User: An exposed proline sits among the strands of this site on a PAAR repeat-containing protein from Burkholderiaceae. How does my nanobody meet it?

Target: MSRKFILKGDTTDHGGVVLEGIANSSFDGRELAYLGAPVFCAACKSPGVIVSDGGERTMTVMGKIVALEHDLCQCLCTPQPKLIASQATGTITG

Starting nanobody: EVQLVESGGGLVQAGGSLRLFCAASGFSSGDPYDSWLRQAPGKRREWVALIYASGLIMYADSVKDRFTISRDNAKNTVSLQMNSLKPEDTAIYFCARLAEIYSGGIIRFIYYWGQGTQVTVSS

Here is the predicted structure of the unmutated complex.
């Protein structure tokens, strides 16, 4: 099963925004997001970090693991917000 | 064995200053972010300030322009300079770090907390 890449500027289902991506990466003119990237969560008004939803990860770019749709935002919200991909063509299995 | 240990708390009059320190040990380099949070009696824990690995710094609106977070990577310490303290700043202050644990292509994120240091601001 395939999952869409998350990009800098993408949002969570609680209105969070991905603040940074992988330097020198690009998909649709925006940097790829990564596990560990900063997110600001508007719902709980706290900063957060992209964390894995627990699935296997095999793709890295510049030493960072690429973030995928439905990865989670570690912030003060319970349950953790889910990331929403803004694009539909860039995917990876796993 | 990873540890975070806070220090520098105490009693201070309103308008005063305190500097908190967080000593981290047992962590690998490159952690995503370090932060300060606080919990007042009867209230939920709230974030106060943080530094991302990228160097991005963010503050809660209630402390902006009064508190300054800094990090000394050589000493693996994080500090919080608190100026113009108000009674509403009274709380237990915690430092926290999100650590990445790598194993065979599997990554886990673990949030570590210190024991906390009490800050009390009298009116």
């Amino acid at each position: 099963m395939s999952r869409k890449f998350i990009l800098k500027g993408d949002t969570t289902d609680h209105g969070g925004v991905v603040l940074e991506g992988i330097a020198n990466s690009s998909f649709d003119g925006r940097e790829l997001a990564y596990l560990g990237a900063p997110v600001f969560c508007a719902a709980c008004k706290s900063p957060g970090v992209i964390v894995s939803d627990g699935g296997e990860r095999t793709m890295t770019v510049m030493g960072k693991i690429v973030a995928l749709e439905h990865d989670l935002c570690q912030c003060l919200c319970t349950p953790q917000p889910k990331l929403i991909a803004s694009q539909a063509t860039g995917t990876i299995t796993g | 064995e990873v540890q975070l240990v806070e220090s520098g708390g105490g009693l201070v009059q309103a308008g005063g200053s305190l500097r908190l320190f967080c000593a981290a040990s047992g962590f690998s380099s490159g952690d995503p972010y370090d932060s300060w949070l606080r919990q007042a009696p009867g209230k939920r824990r709230e974030w106060v300030a943080l530094i991302y690995a990228s160097g991005l710094i963010m503050y809660a609106d209630s402390v902006k322009d009064r508190f300054t977070i800094s990090r000394d990577n050589a000493k693996n310490t994080v500090s919080l300079q608190m100026n113009s303290l108000k009674p509403e700043d009274t709380a237990i202050y915690f430092c926290a770090r999100l650590a990445e644990i790598y194993s065979g292509g599997i990554i886990r994120f673990i949030y570590y907390w210190g024991q906390g240091t009490q800050v009390t601001v009298s009116s």

Model: The structures and binding effects here are model predictions, so experiments might show something different. Numbering runs sequentially along each chain, not by an antibody scheme.

That proline, target Pro47, touches binder Trp47, Leu50, Tyr52 and Met58. Binder Tyr52, in CDR2, also contacts target Pro38 and Val49 and hydrogen-bonds to the backbone of Val39 and Gly48. In CDR3, binder Phe109 rests on target Leu35 and Val51.

User: Does mutating binder tyrosine 52 to phenylalanine and leucine 56 to tyrosine raise, lower or preserve binding?

Model: It lowers predicted binding, so the starting design remains the current lead. Phenylalanine lacks the hydroxyl that bonds to the target backbone, which may matter, but there is no reliable pose and the mutations cannot be separated.

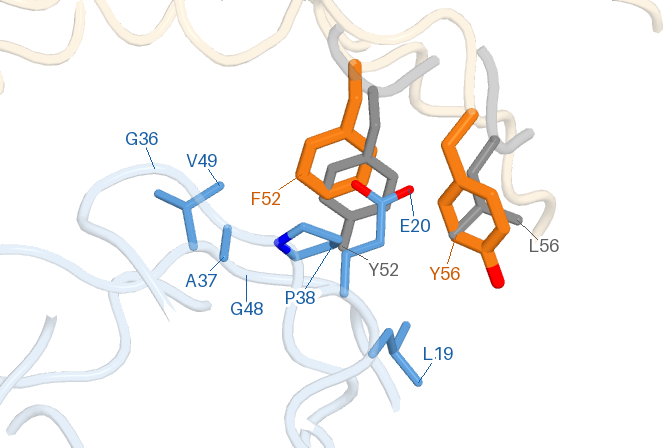
Tyrosine 52 to phenylalanine and leucine 56 to tyrosine near target Glu20, Pro38 and Gly48, with old side chains gray, new ones orange and target residues blue. Dashes in these pictures mark polar contacts in a single prediction; the description keeps to bonds found in a majority of the models.

User: What would you anticipate from tyrosine 52 to isoleucine, methionine 58 to leucine and phenylalanine 109 to leucine?

Model: A predicted decline. The original side chains cover target Pro38, Phe40, Pro47 and Val51, among others. Removing two aromatic rings plausibly thins that coverage, though the variant cannot be placed with confidence.

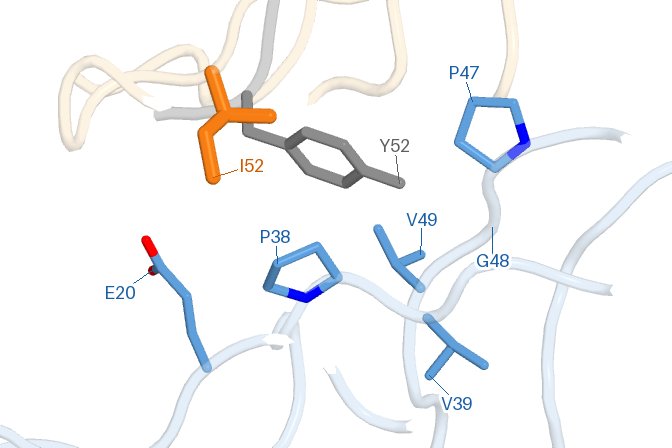
Tyrosine 52 to isoleucine beside target Pro38, Pro47 and Val49.

User: Is binding lost with glycine 30 to glutamate and isoleucine 107 to valine?

Model: No, it is predicted to improve, and this becomes the current lead. Binder Val107 keeps the contact with target Ile65 and adds Leu35, while binder Tyr102 also settles against Ile65. Position 30 has no steady contact before or after. Better CDR3 packing is plausible, but either mutation could be responsible.

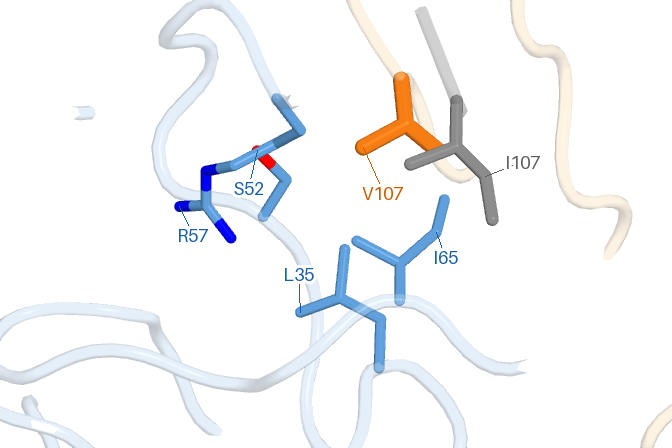
Isoleucine 107 to valine near target Leu35 and Ile65.

User: What's the binding outcome of proline 32 to valine?

Model: A predicted improvement, which is carried forward. The CDR1 proline makes no steady contact, whereas valine reaches target Gly36 and Val49. Its small, branched side chain seems to suit that nonpolar patch.

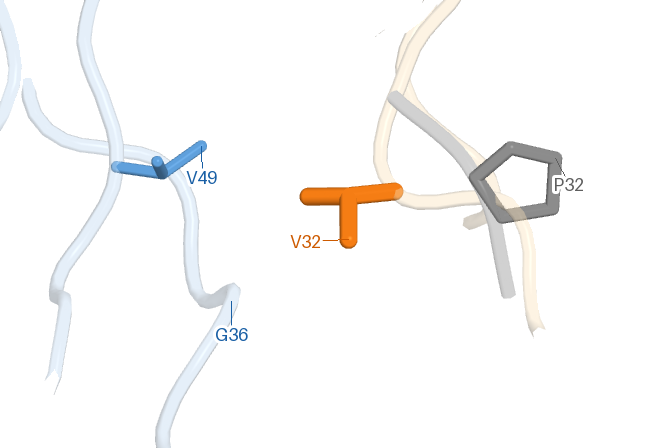
Proline 32 to valine beside target Gly36 and Val49.

User: Is serine 28 to threonine, with valine 32 to proline, a gain-of-affinity change?

Model: No, it reduces predicted affinity. Restoring proline gives up target Gly36 and Val49, while neither residue at binder position 28 engages the target. This fits the previous result, and the current lead keeps Val32.

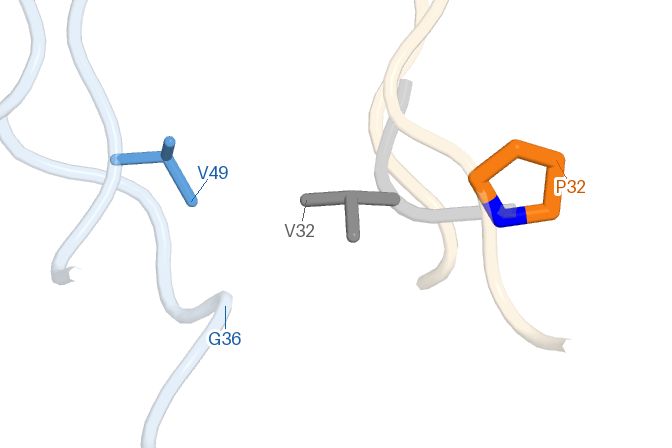
Valine 32 to proline beside target Gly36 and Val49.

User: Which direction does binding move with tyrosine 52 to valine, leucine 56 to tryptophan and methionine 58 to valine?

Model: Sharply downward in the prediction. In the current lead, these CDR2 residues cover a surface including target Leu19, Pro38 and Pro47. Shrinking two and enlarging the third may spoil the fit, but no dependable pose shows how.

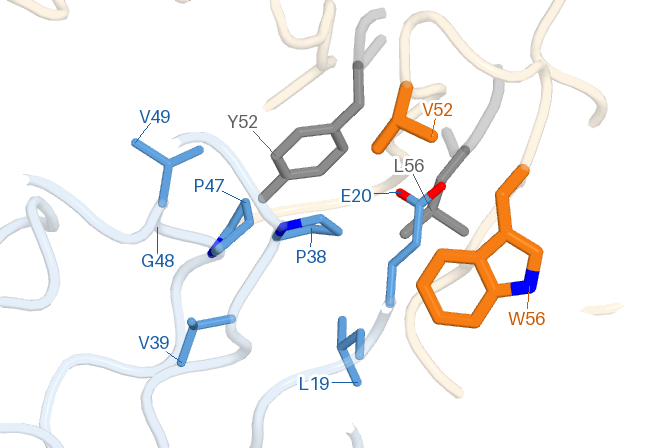
Tyrosine 52 to valine and leucine 56 to tryptophan near target Leu19, Pro38 and Val49.

User: Does tyrosine 52 to arginine alone raise, lower or preserve binding?

Model: It lowers modelled binding. Arginine still touches target Pro38 and hydrogen-bonds to Tyr34 and the Gly36 backbone, but abandons Val49 and the Gly48 bond. Binder Val32 loses its contacts too. The new polar bonds apparently do not repay what is lost.

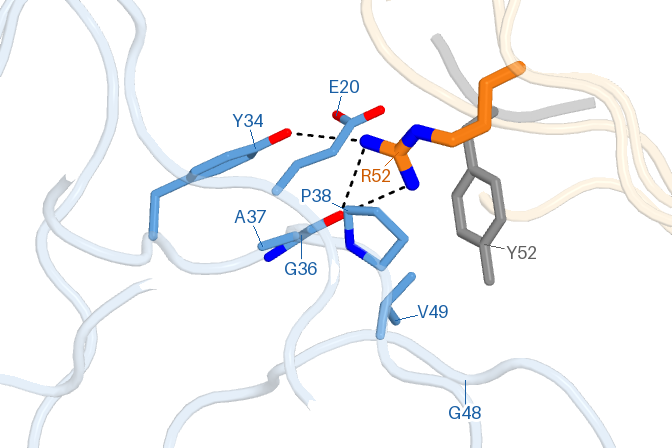
Tyrosine 52 to arginine among target Tyr34, Gly36, Pro38 and Gly48.

User: If you tried tyrosine 102 to aspartate, what would you anticipate?

Model: A large predicted decline. This CDR3 tyrosine lies against target Ile65 and hydrogen-bonds to the Arg57 backbone; aspartate holds neither. The backbone bond between binder Gly105 and target Arg57 also disappears, suggesting that the tyrosine helps anchor the loop.

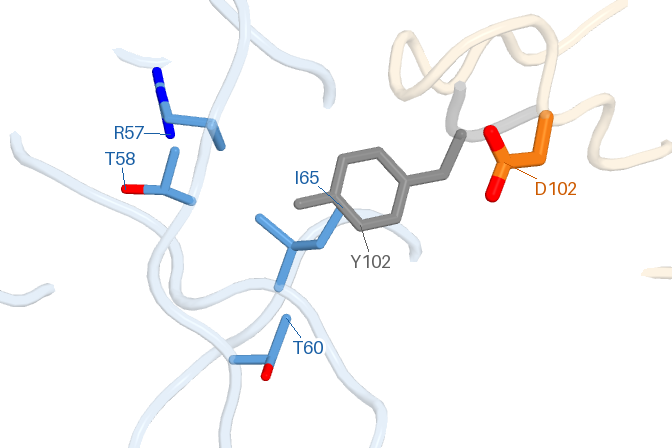
Tyrosine 102 to aspartate near target Arg57 and Ile65.

User: Is binding lost with serine 54 to lysine and phenylalanine 109 to arginine?

Model: Yes, predicted binding falls steeply. The serine hydrogen-bonds to target Glu20, and the phenylalanine covers target Leu35, Gly36 and Val51. Long, charged replacements may fit poorly, especially on the nonpolar patch, although their placement is uncertain.

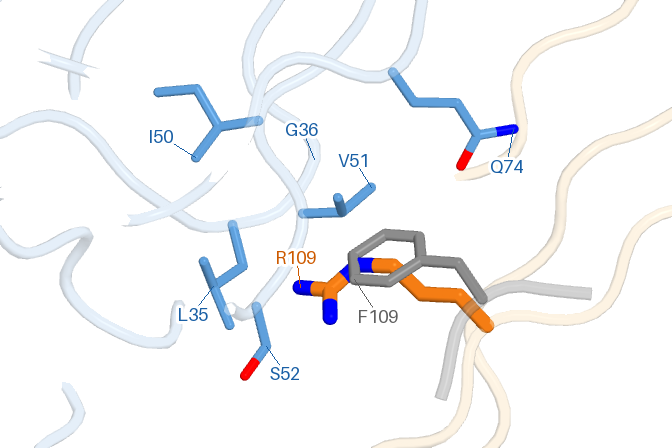
Phenylalanine 109 to arginine, overlaid on the earlier design's pose, near target Leu35, Gly36 and Val51.

User: What's the outcome of leucine 98 to arginine and serine 103 to threonine?

Model: A large reduction in computed binding. Binder position 98 trades nonpolar contact with target Val49 for packing and a hydrogen bond with Gln74, while position 103 stays unengaged. Binder Tyr102 also loses its bond to target Arg57, so the pair may unsettle CDR3.

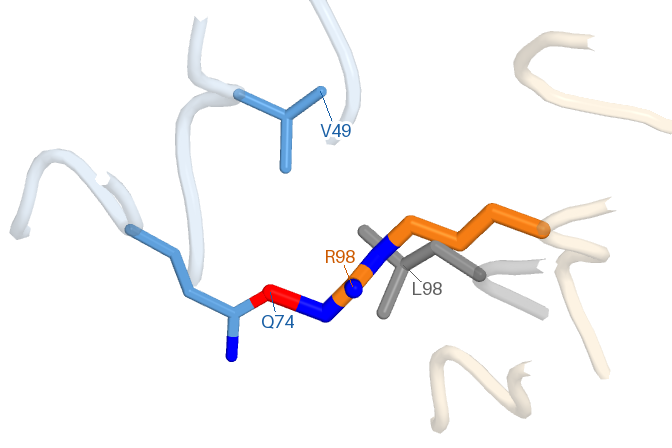
Leucine 98 to arginine near target Val49 and Gln74.

User: Do tyrosine 52 to arginine, glycine 104 to aspartate and tyrosine 111 to phenylalanine gain affinity?

Model: No, expected affinity drops. Arginine again swaps the target Gly48 bond for one to Gly36, and binder Val32 and Ser54 lose their contacts. The other two positions, which only graze target Glu56 and Gln74 beforehand, make no steady contact.

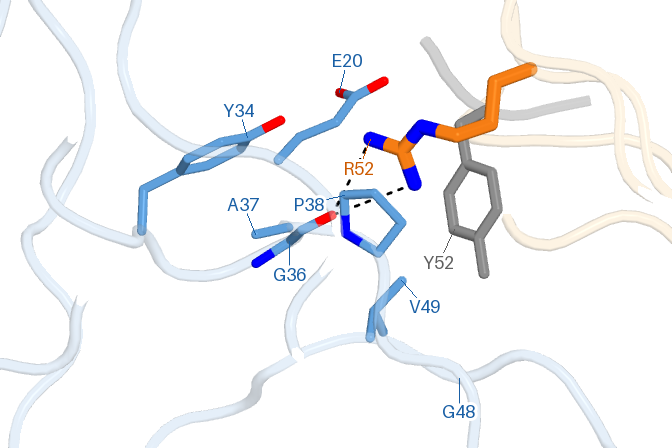
Tyrosine 52 to arginine near target Glu20, Gly36 and Pro38.

User: Which way does binding move with phenylalanine 109 to tyrosine?

Model: Far downward, by prediction. The ring keeps target Val51 but loses Leu35 and Gly36. Only a hydroxyl is added, so this spot probably lacks the room or a polar partner for it.

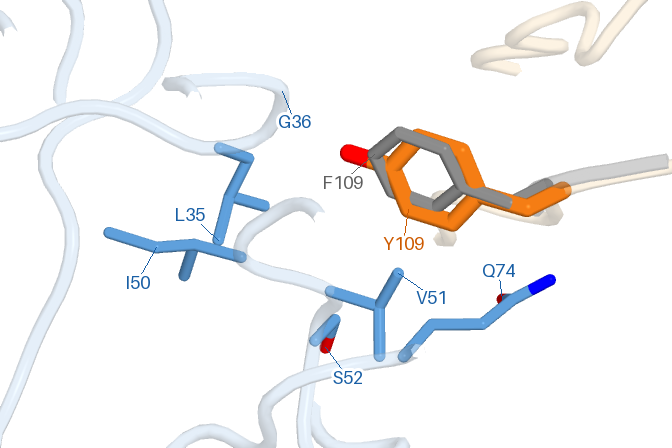
Phenylalanine 109 to tyrosine beside target Leu35, Gly36 and Val51.

User: Do tyrosine 52 to threonine, isoleucine 106 to serine and phenylalanine 109 to leucine raise, lower or preserve binding?

Model: They greatly lower predicted binding. Two interface rings are removed, along with the isoleucine that leans on target Glu56. The smaller replacements may leave gaps, but no trustworthy pose confirms that.

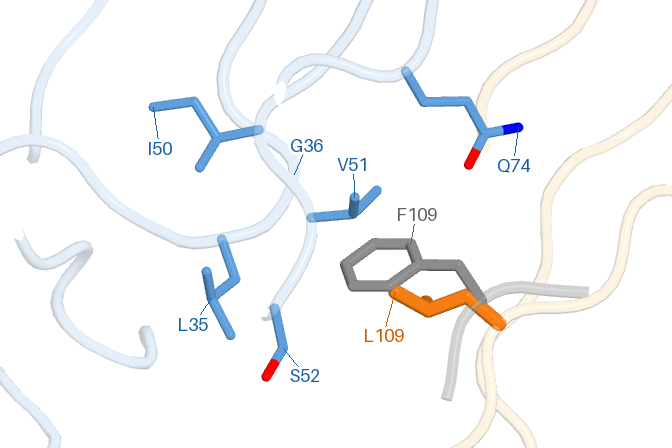
Phenylalanine 109 to leucine, overlaid on the earlier design's pose, near target Leu35 and Val51.

User: What would you expect from methionine 58 to phenylalanine?

Model: A predicted improvement, making this variant the current lead. The methionine by now touches only target Pro47, whereas phenylalanine spans Leu19, Phe40 and Pro47. Binder Tyr52 also regains target Pro47. A broad, rigid ring seems to cover this hydrophobic surface better than a flexible chain.

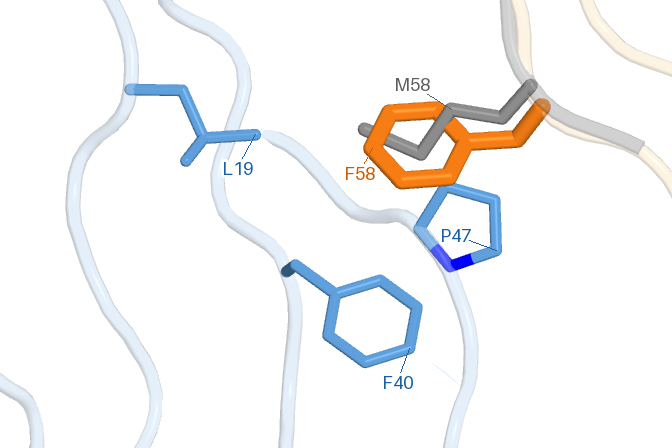
Methionine 58 to phenylalanine among target Leu19, Phe40 and Pro47.

User: Is binding lost with serine 29 to phenylalanine, alanine 99 to valine and glutamate 100 to methionine?

Model: No, modelled binding rises, and all three are kept. Glutamate only brushes target Leu35 and Ile65, while methionine settles on Leu35, plausibly a better nonpolar match. Binder Val107 gains target Arg57, and binder Leu98 loses target Val49. Positions 29 and 99 make no steady contact but could contribute indirectly.

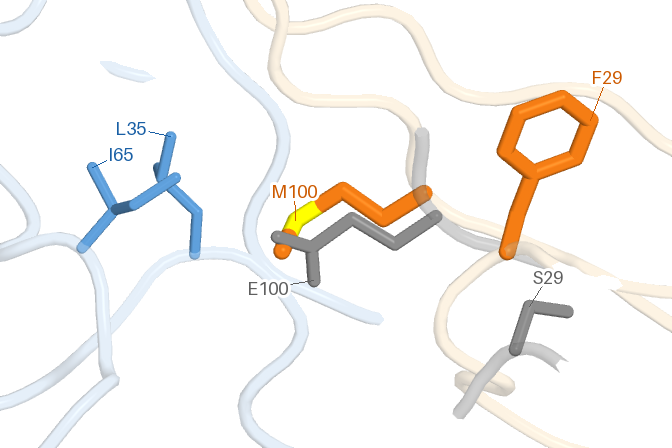
Glutamate 100 to methionine and serine 29 to phenylalanine, with target Leu35 and Ile65.

User: What's the outcome of serine 54 to leucine, methionine 100 to isoleucine and tyrosine 102 to phenylalanine?

Model: A large predicted reduction. The variant removes the hydroxyls that bond to target Glu20 and the Arg57 backbone, and reshapes the side chain on target Leu35. The lost bonds are a plausible cause, though the pose is unresolved.

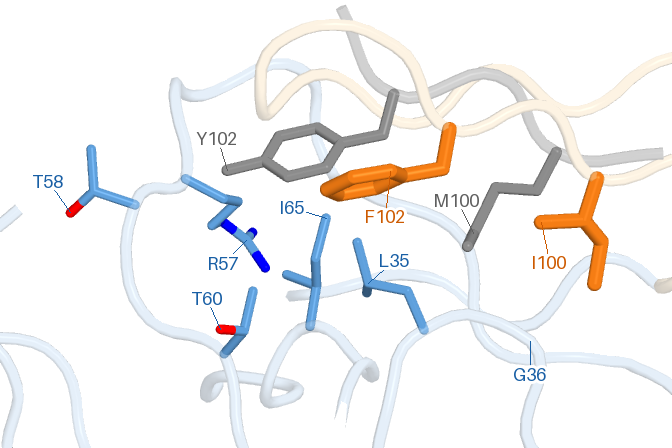
Tyrosine 102 to phenylalanine and methionine 100 to isoleucine near target Leu35, Arg57 and Ile65.

User: Is tyrosine 52 to leucine, with tyrosine 102 to aspartate, a gain-of-affinity change?

Model: No, computed affinity falls sharply. No convincing pose emerges, but the mutations remove the tyrosines bonded to the target backbone at Gly48 and Arg57, and the aspartate is already costly by itself in an earlier variant.

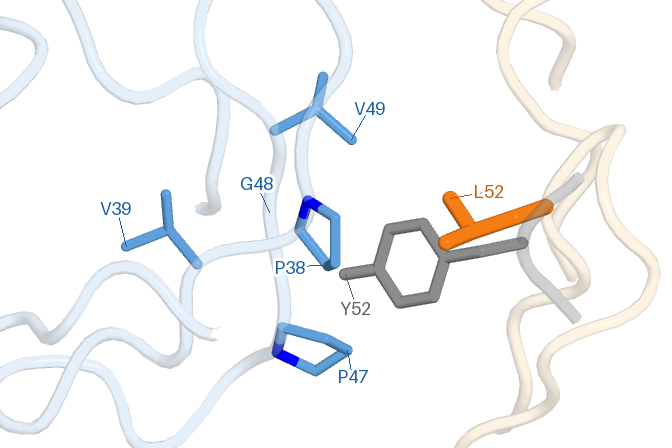
Tyrosine 52 to leucine beside target Pro38, Pro47 and Gly48.

User: Which direction does binding move with aspartate 31 to isoleucine, isoleucine 110 to proline and tyrosine 111 to lysine?

Model: Upward in the prediction, so this becomes the current lead. None of these positions steadily touches the target before or after, so the contacts do not explain the gain.

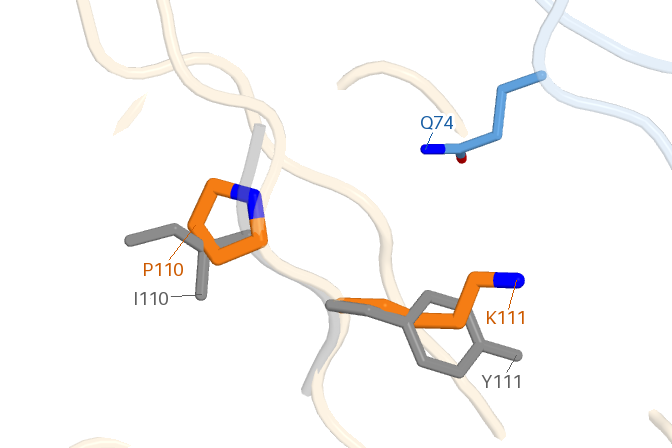
Tyrosine 111 to lysine and isoleucine 110 to proline, with target Gln74.

User: Which design is best overall?

Model: That latest variant, which is predicted to bind far better than the start and has a confidently modelled interface. It carries Phe29, Glu30, Ile31, Val32, Phe58, Val99, Met100, Val107, Pro110 and Lys111, and its Glu30 now forms a salt bridge with target Lys64.

Final nanobody: EVQLVESGGGLVQAGGSLRLFCAASGFSFEIVYDSWLRQAPGKRREWVALIYASGLIFYADSVKDRFTISRDNAKNTVSLQMNSLKPEDTAIYFCARLVMIYSGGIVRFPKYWGQGTQVTVSS

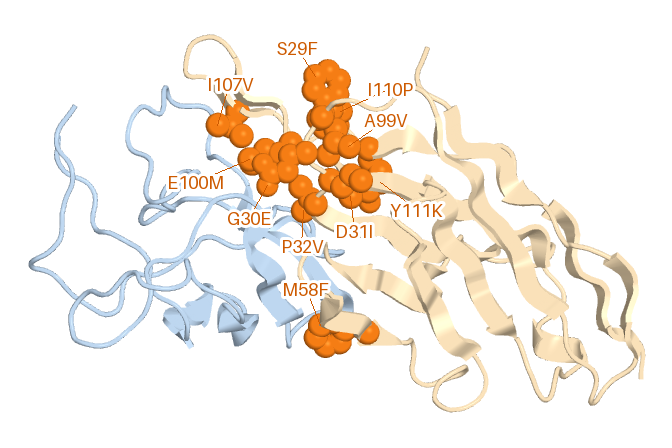
The whole final complex, with the target pale blue, the binder pale orange and side chains that differ from the start as orange spheres.

User: What does this target want from a binder?

Model: The predictions favor nonpolar coverage secured by hydrogen bonds to the target backbone. Binder Tyr52 supplies both around target Pro38, Pro47 and Gly48, as does binder Tyr102 at target Arg57 and Ile65. Phenylalanine suits binder position 109, against target Leu35 and Val51, and position 58, against target Leu19, Phe40 and Pro47. Valine suits position 32, beside target Gly36 and Val49. Binder Ser54, Met100 and Val107 also fit, though their evidence comes from combined mutations.

The predictions argue against arginine at 52, aspartate at 102, proline at 32 and even an added hydroxyl at 109. Every variant that replaces binder Tyr52, Tyr102 or Phe109 fares worse, and new hydrogen bonds appear to be a poor trade when they cost existing packing.